The target here is a cyclic nucleotide-binding domain-containing protein from Pseudomonas, and the binder is a minibinder of 86 residues built from three helices behind a floppy acidic tail. Everything below, structures and verdicts alike, is computed: each effect comes from comparing the interface scores a structure prediction model gives, and nothing has been measured at the bench.

Target: MQTIDLALLSDILPAEAFQQMSAFGALSDEFVKHVLAAGELLGLTEDEQLYHRGERADCFYVVLKGCLEVYQDTETGREVIHTACEGESVGFAAVLAMRPRLFSSVAAGECIALKIPCQALASLQELDGDQFGIFFINLSRDMSRFMGDCIQRLPAANT

Starting binder: MDDDDDDSEFTASEFLEMVLADFKALFKRFKKLLKKSGGKGSEKLYRKFKKIMKKEMKRIAKFFAENPEDEPLAQLMLDKFDDFFD

Folding the sequences together gives this model.
């Protein structure tokens, strides 16, 4: 896992890519720059761990390139319950609810992710409340879609 | 299937309680955000939030309803969803 200099991001992604990302949709270019600056840009390789089940949730992630897998351990191995790819956010629910991680997460191949500390939420809101509101809606949508994937892949209580 | 110490897997039914708790936290935090913003922008943001969340929660409820034994949980979720908006 390597920290990538934010100045190099323009070599990796065109500026217009962010408007197509679920986490950054409908945000001004200026606010996207503030979000990027509030986080840490991470370069990841296959199977690098982002977090484990049971850890304190003090940050969430936005996938900028590649994919992250969210999984639970079973008696027979890992069961991937959700895959988040370019533009999608991961781990917001636990930060919001102030609860431990329910699942683990790893990189699925080469990935670039933006790590956003929970402290950044208050700072971003103070900077531009209307843009932060849109950002919050985007993250809430990602969270809801994650929950739908979990329900589809988790065994029913009766089985 | 019941309380097995070696089974750390979540079931969809067990996950529902957490979904409701997480949405409760989500709505509480968003209402707090809107109080700080105030004004006309807050109303537009609330309507957008409500529309999007209503759509997503209906989608989640449909996944529960795919198993007939879970259909009462889907209805419970939809009933609780209306409470979150008020």
């Amino acid at each position: 896992m390597q920290t990538i200099d934010l100045a190099l991001l323009s070599d990796i992604l065109p500026a217009e890519a962010f408007q197509q990302m679920s986490a950054f949709g409908a945000l001004s270019d200026e606010f996207v720059k503030h979000v990027l600056a509030a986080g840490e840009l991470l370069g990841l390789t296959e199977d690098e761990q982002l977090y484990h089940r049971g850890e304190r949730a003090d940050c969430f992630y936005v996938v900028l390139k590649g994919c992250l897998e969210v999984y639970q351990d079973t008696e027979t191995g890992r069961e991937v319950i959700h895959t988040a790819c370019e533009g999608e956010s991961v781990g917001f629910a636990a930060v919001l609810a102030m609860r431990p991680r329910l699942f683990s997460s790893v990189a699925a191949g080469e990935c670039i992710a933006l790590k956003i500390p929970c402290q950044a939420l208050a700072s971003l809101q103070e900077l531009d409340g209307d843009q932060f509101g849109i950002f919050f809606i985007n993250l809430s949508r990602d969270m809801s879609r994650f929950m739908g994937d979990c329900i589809q892949r988790l065994p029913a209580a009766n089985t | 299937m019941d309380d097995d110490d070696d089974d750390s897997e979540f079931t969809a039914s067990e996950f529902l309680e957490m979904v409701l708790a997480d949405f409760k936290a989500l709505f509480k935090r968003f209402k707090k955000l809107l109080k700080k913003s105030g004004g006309k922008g807050s109303e537009k943001l609330y309507r957008k939030f409500k529309k999007i969340m209503k759509k997503e929660m209906k989608r989640i409820a449909k996944f529960f309803a795919e198993n007939p034994e879970d259909e009462p949980l889907a209805q419970l979720m939809l009933d609780k969803f209306d409470d979150f908006f008020d």

The site poses a mixed problem. Most of it is a greasy surface formed by target helices, with L96, F132, F136, I137, M143, M147 and I151 exposed, and L102, F103 and L154 on nearby loops. Around that grease sit target arginines R99, R141 and R145, and at one edge a polar strand, Q72 to T74, has the acids E75 and E79 close by. A binder has to bury the grease, answer the arginines, and keep its own negative charge away from those acids. The starting design lays helix 1 and helix 2 across the greasy part and runs its N-terminal loop past the strand. It is the first parent, and each round makes its swaps on the parent of the moment.

The binder with E9Q+F15I should bind the target far less avidly than the parent, by prediction. F15, on helix 1, sits among the target's L102, F103, M147, C150, I151 and L154; I15 keeps only I151 and L154. In the loop, E9 touches Q72 and T74, and Q9 keeps just T74. The likeliest reason is the smaller, non-aromatic side chain at 15, though the two swaps are not separated. The parent stays.

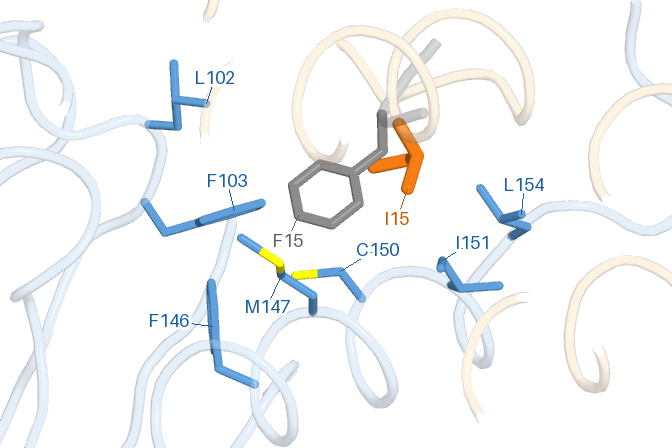
F15I on the binder, with the old side chain in gray, the new one in orange, and target residues including F103, M147 and L154 in blue. In every panel, a dashed line is a polar contact in that particular model; a bond that most other predictions lack is treated as absent in the text.

Against the target, the E9D+F49I form performs far worse than the parent in the model. E9 is the loop residue at the strand, close to the target's E79; F49, on helix 2, lies against the target's F136 and I137. The variant's placement is too uncertain to give contacts for either new side chain, so the cause stays open. The parent is unchanged.

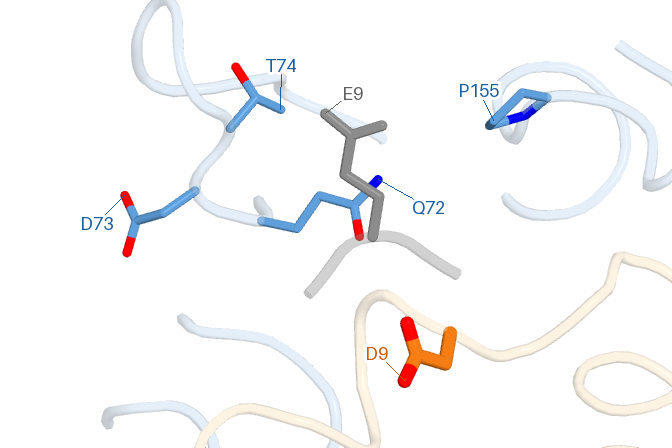
E9D, laid onto the earlier design's pose, near the target's Q72, D73, T74 and P155.

The F30Y+E69L variant is set against the parent, and its predicted binding to the target is found to be far inferior. F30, on helix 1, touches the target's F136 and I137, and Y30 touches the same pair. On helix 3, E69 trades the target's N158 for A156 as leucine. The contacts hardly account for so large a drop; one possibility is that tyrosine's hydroxyl is unwelcome in greasy surroundings. The parent holds.

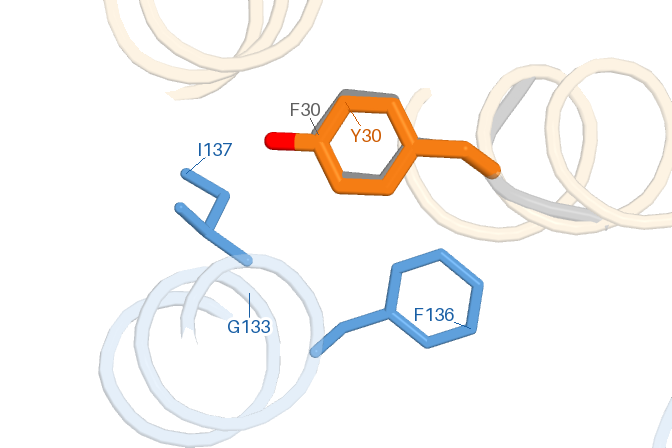
F30Y on helix 1 of the binder, with the target's G133, F136 and I137.

When introduced into this binder, E9R+R59E+F63W+E69K is predicted to impair binding to the target, plainly though not drastically. R9 gains a salt bridge to the target's E79 and reaches P155, but leaves Q72 and T74. On helix 2, E59 has no steady contact, and W63 keeps Q152 while losing G148. K69, on helix 3, loses N158. The new salt bridge evidently doesn't pay for the rest, and no single swap can be blamed. The parent remains.

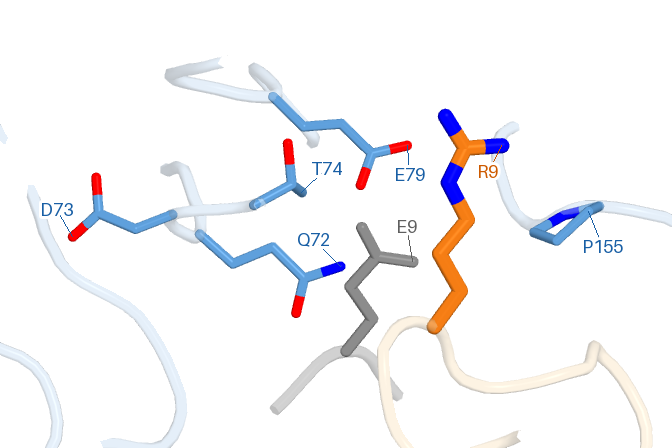
E9R in the binder's loop, with the target's Q72, D73, T74, E79 and P155.

It is D6L+M18V that is being evaluated, and the resulting binder is predicted to be a tighter binder of the target than the parent. Position 6, in the acidic tail, has no steady contact before or after. On helix 1, M18 touches the target's R99 and L102, while the shorter V18 keeps only L102. The contacts don't explain the gain, and the two swaps can't be told apart. Both carry forward, and this is the new parent.

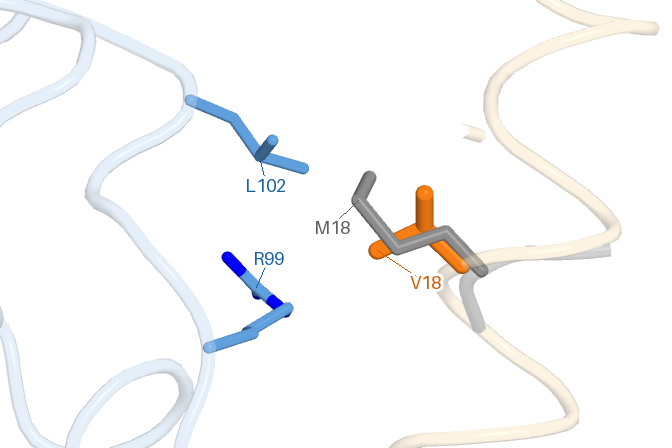
M18V on helix 1 of the binder, with the target's R99 and L102.

The thing to know about E9N+V18Y+L33H+L45Y is that it is expected to weaken the interaction with the target badly. L33, on helix 1, sits against the target's F132, G133 and F136. H33 forms hydrogen bonds with Q125 and G129 but leaves F136. Y18 regains R99, N9 makes only faint contact with the strand, and on helix 2 Y45 swaps G133 for D130. A polar ring where leucine met grease may be part of the trouble, but four changes came together. The parent stays.

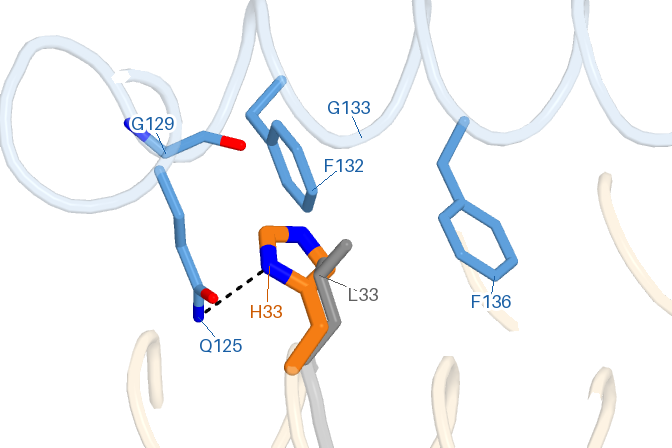
L33H on helix 1 of the binder, with the target's Q125, G129, F132, G133 and F136.

The binder with A12G+M53S+E66R+D70E should bind the target far less avidly than the parent, the model says. A12, at the start of helix 1, pairs backbone to backbone with the target's P155, and G12 still does. On helix 2, M53 lies against the target's S140, a contact the small S53 loses. R66 brushes Q152 just as E66 did, and on helix 3 E70 loses a faint touch on A157. Lost bulk at 53 is a plausible contributor, no more. The parent is kept.

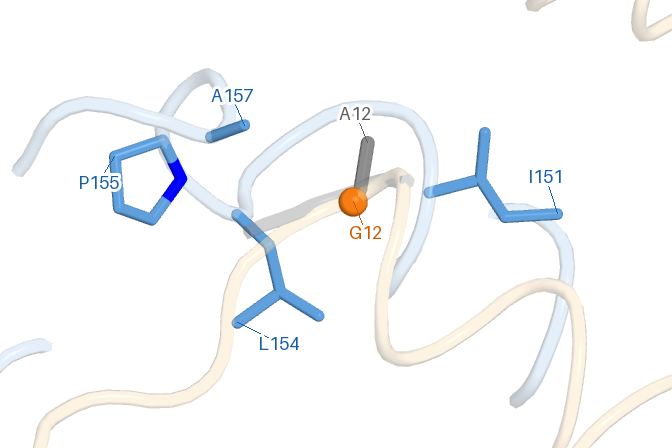
A12G at the start of the binder's helix 1, with the target's I151, L154, P155 and A157.

Against the target, the E9K+F30H+E56L form performs far worse than the parent, again by prediction. In the parent, E9 touches the target's T74, F30 touches F136 and I137, and E56, on helix 2, has a salt bridge to R145 beside contacts with R141 and S144. The model can't place this variant reliably, so there are no new contacts to read. Leucine cannot form that salt bridge, which may matter. The parent stands.

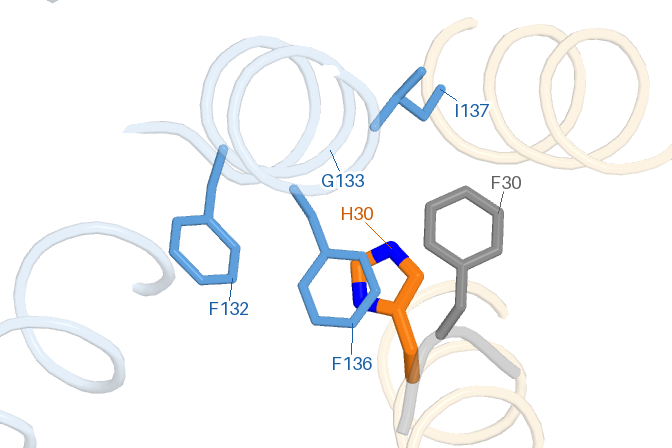
F30H, laid onto the earlier design's pose, with the target's F132, G133, F136 and I137.

The D3Y+E9P+A12K variant is set against the parent, and its predicted binding to the target is found to be superior. Y3, in the tail where D3 touched nothing steadily, reaches the target's R99, P100 and L102. P9 touches Q72 as well as T74. K12 keeps the backbone pairing with P155 and adds I151, which F15 gives up. The aromatic bulk at 3 probably helps, but the three swaps share the credit. All three carry forward into a new parent.

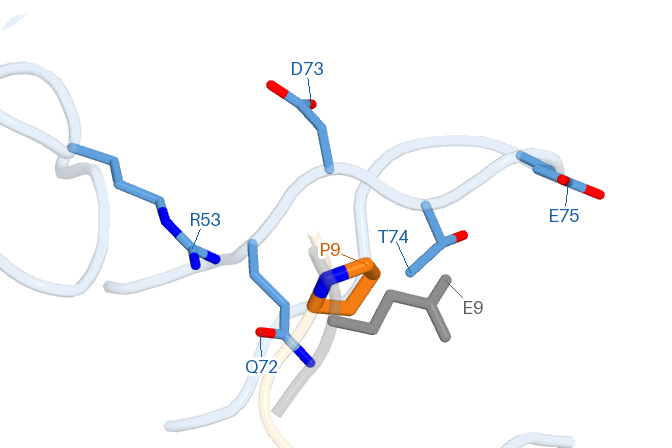
E9P in the binder's loop, with the target's R53, Q72, D73, T74 and E75.

When introduced into this binder, V18G+F63L is predicted to impair binding to the target severely. V18 touches the target's L102; G18, with no side chain to offer, touches nothing steadily. On helix 2, F63 lies against G148, I151 and Q152, and L63 loses I151. Both swaps shrink a greasy side chain, which fits the fall, though the share of each is unknown. The parent is unchanged.

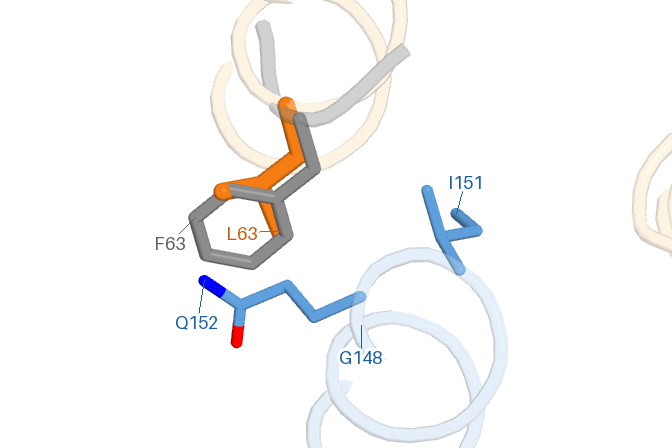
F63L on helix 2 of the binder, with the target's G148, I151 and Q152.

It is F15E+M53H+F64W that is being evaluated, and the resulting binder is predicted to be a far looser binder of the target than the parent. F15 touches the target's F103, M147, C150 and L154, and E15 keeps only C150. On helix 2, H53 holds S140 and gains hydrogen bonds to S140 and S144, while W64 stays on I151 as F64 did. A negative charge among greasy neighbors is the probable culprit. The parent holds.

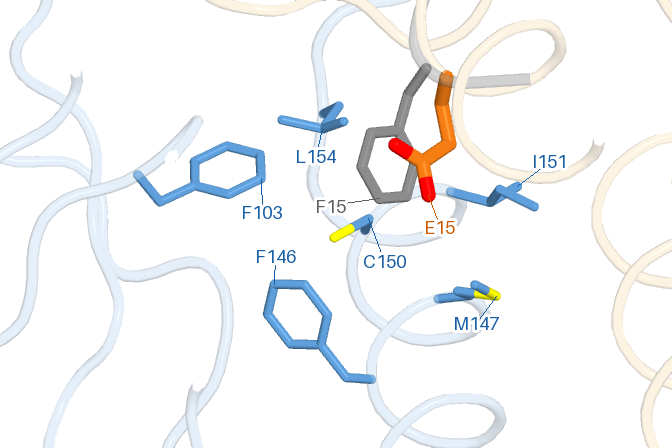
F15E on helix 1 of the binder, with the target's F103, F146, M147, C150, I151 and L154.

The thing to know about F10V+V18F+F63Q is that it is expected to weaken the interaction with the target, by a plain margin. F10, in the loop, touches the target's R53, L102, F103 and L154, and its backbone bonds to Q72. V10 keeps that bond but only F103 besides. F18 stays on L102, and Q63 has just a faint hold on G148 and Q152. Lost greasy surface at 10 and 63 would fit. The parent remains.

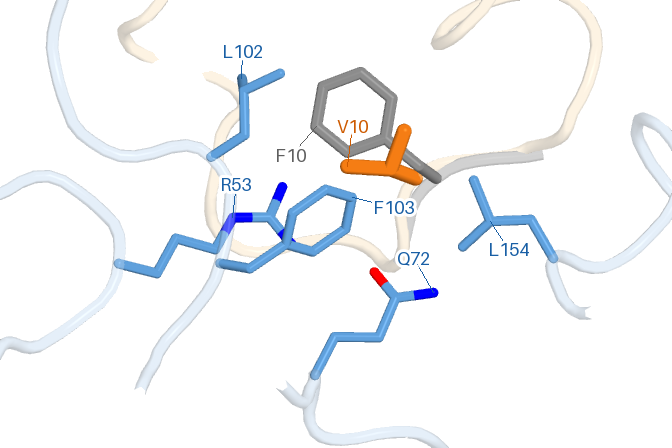
F10V in the binder's loop, with the target's R53, Q72, L102, F103 and L154.

The binder with F10L+V19I+I52V+I60V should bind the target more avidly than the parent, by prediction. L10 keeps the backbone bond to Q72 and the contacts with L102 and F103, giving up R53 and L154. I19, on helix 1, stays on the target's M147. On helix 2, V52 adds I137 to R141, and V60 sits firmly on M147 and G148. All four are greasy-for-greasy trades, so a better fit is a fair guess, but none can be singled out. All carry forward as the new parent.

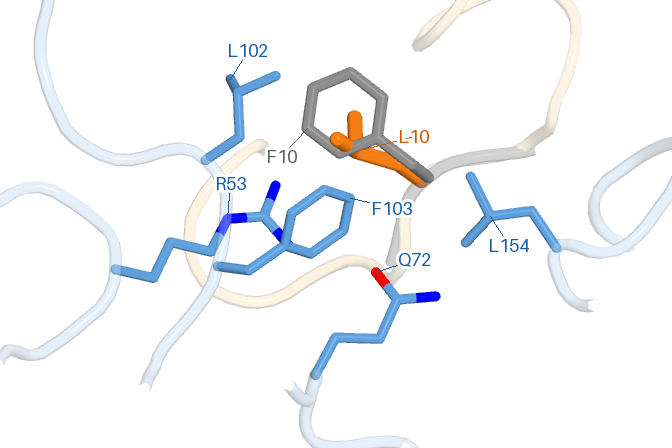
F10L in the binder's loop, with the target's R53, Q72, L102, F103 and L154.

Against the target, the P9Q+F49W+M57F form performs worse than the parent in the model. Q9 holds Q72 and T74 and adds P155. On helix 2, W49 keeps I137 and gains S140, with a hydrogen bond, and F57 stays on M147 like M57. Elsewhere, though, E56 loses its salt bridge to the target's R145, and R59 lets go of that same arginine. The lost charge pairing may outweigh the gains. The parent stays.

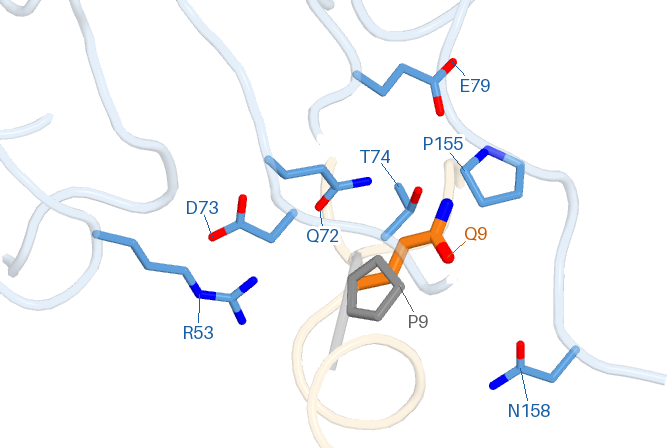
P9Q in the binder's loop, with the target's R53, Q72, D73, T74, E79, P155 and N158.

The F49W+E56G+R59N variant is set against the parent, and its predicted binding to the target is found to be inferior. W49 again keeps I137 and hydrogen-bonds to S140. G56 has only a faint touch on S144 where E56 had R141, S144 and the salt bridge to R145, and N59 loses R145. Removing the acid that answers an arginine is a likely cost, though not an isolated one. The parent is kept.

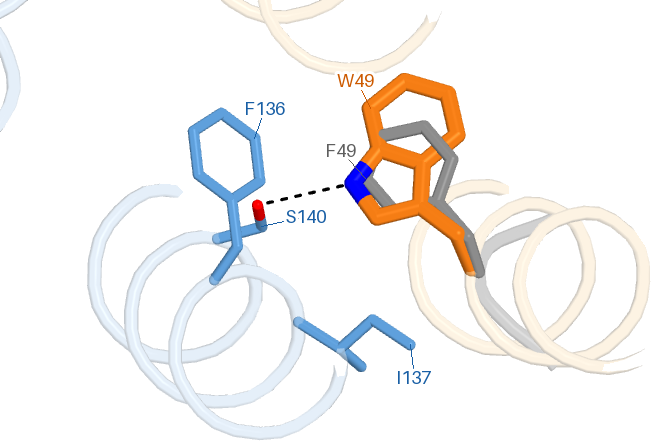
F49W on helix 2 of the binder, with the target's F136, I137 and S140.

When introduced into this binder, L33Y+G41N is predicted to have about no effect on binding to the target. Y33 keeps the target's Q125 and F132 but leaves G133. N41, at the start of helix 2, gains a hydrogen bond to D130 where G41 touched nothing steadily. Gains and losses may simply cancel. The swaps are not carried forward.

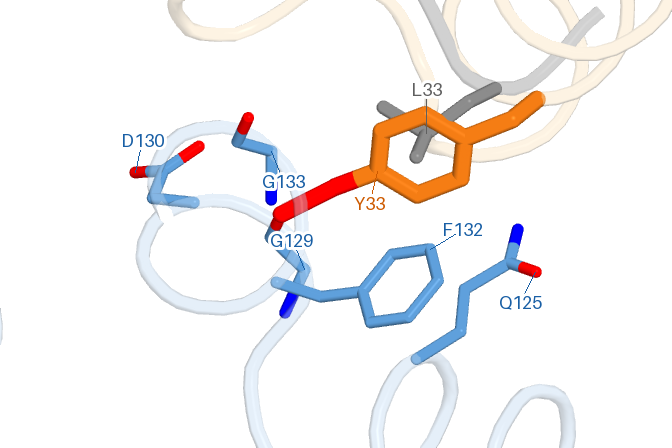
L33Y on helix 1 of the binder, with the target's Q125, G129, D130, F132 and G133.

The best design overall is therefore the parent that came out of F10L+V19I+I52V+I60V, which also carries D6L, M18V, D3Y, E9P and A12K. It is predicted to bind far better than the starting design.

Final binder: MDYDDLDSPLTKSEFLEVILADFKALFKRFKKLLKKSGGKGSEKLYRKFKKVMKKEMKRVAKFFAENPEDEPLAQLMLDKFDDFFD

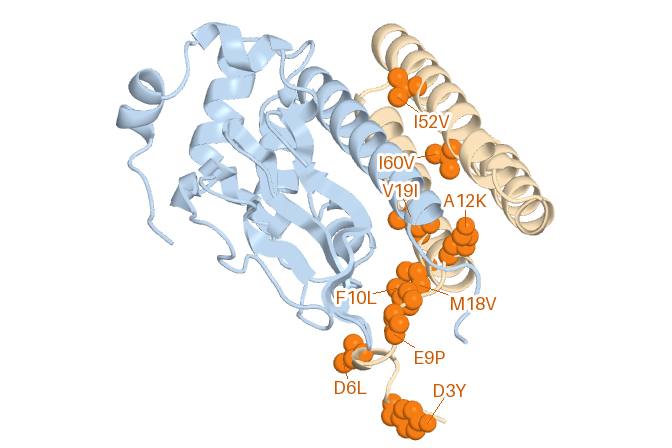
The whole final complex, target in pale blue and binder in pale orange, with the side chains that differ from the start as orange spheres.

What does this target want from a binder? The predictions favor a broad greasy face on helices 1 and 2. Phenylalanine at 15 looks central: isoleucine and glutamate both came with large losses, always in company. Phenylalanine is also favored at 30, 49 and 63, where every replacement tried sat in a losing set. Position 10 wants grease of the right size, with leucine in a winning set and valine in a losing one. At 18, valine is the choice that advanced, while glycine, tyrosine and phenylalanine did not. Position 33 is more forgiving, since tyrosine came out about even, but histidine fell in a poor set.

Around that face, the predictions favor keeping the acids that meet arginines: E56 with the target's R145, and D22 with R99, a pair never tested by a swap. At the strand, proline at 9 is the only replacement to advance; acidic, basic and amide side chains there all sat in losing sets. Lysine at 12 is favored too, holding the P155 pairing and reaching I151. The things to avoid are charge in the greasy center, shrinking the large side chains that fill it, and counting on a new polar bond to repay lost contact. Because every round changed at least two residues, these are leanings to test one swap at a time.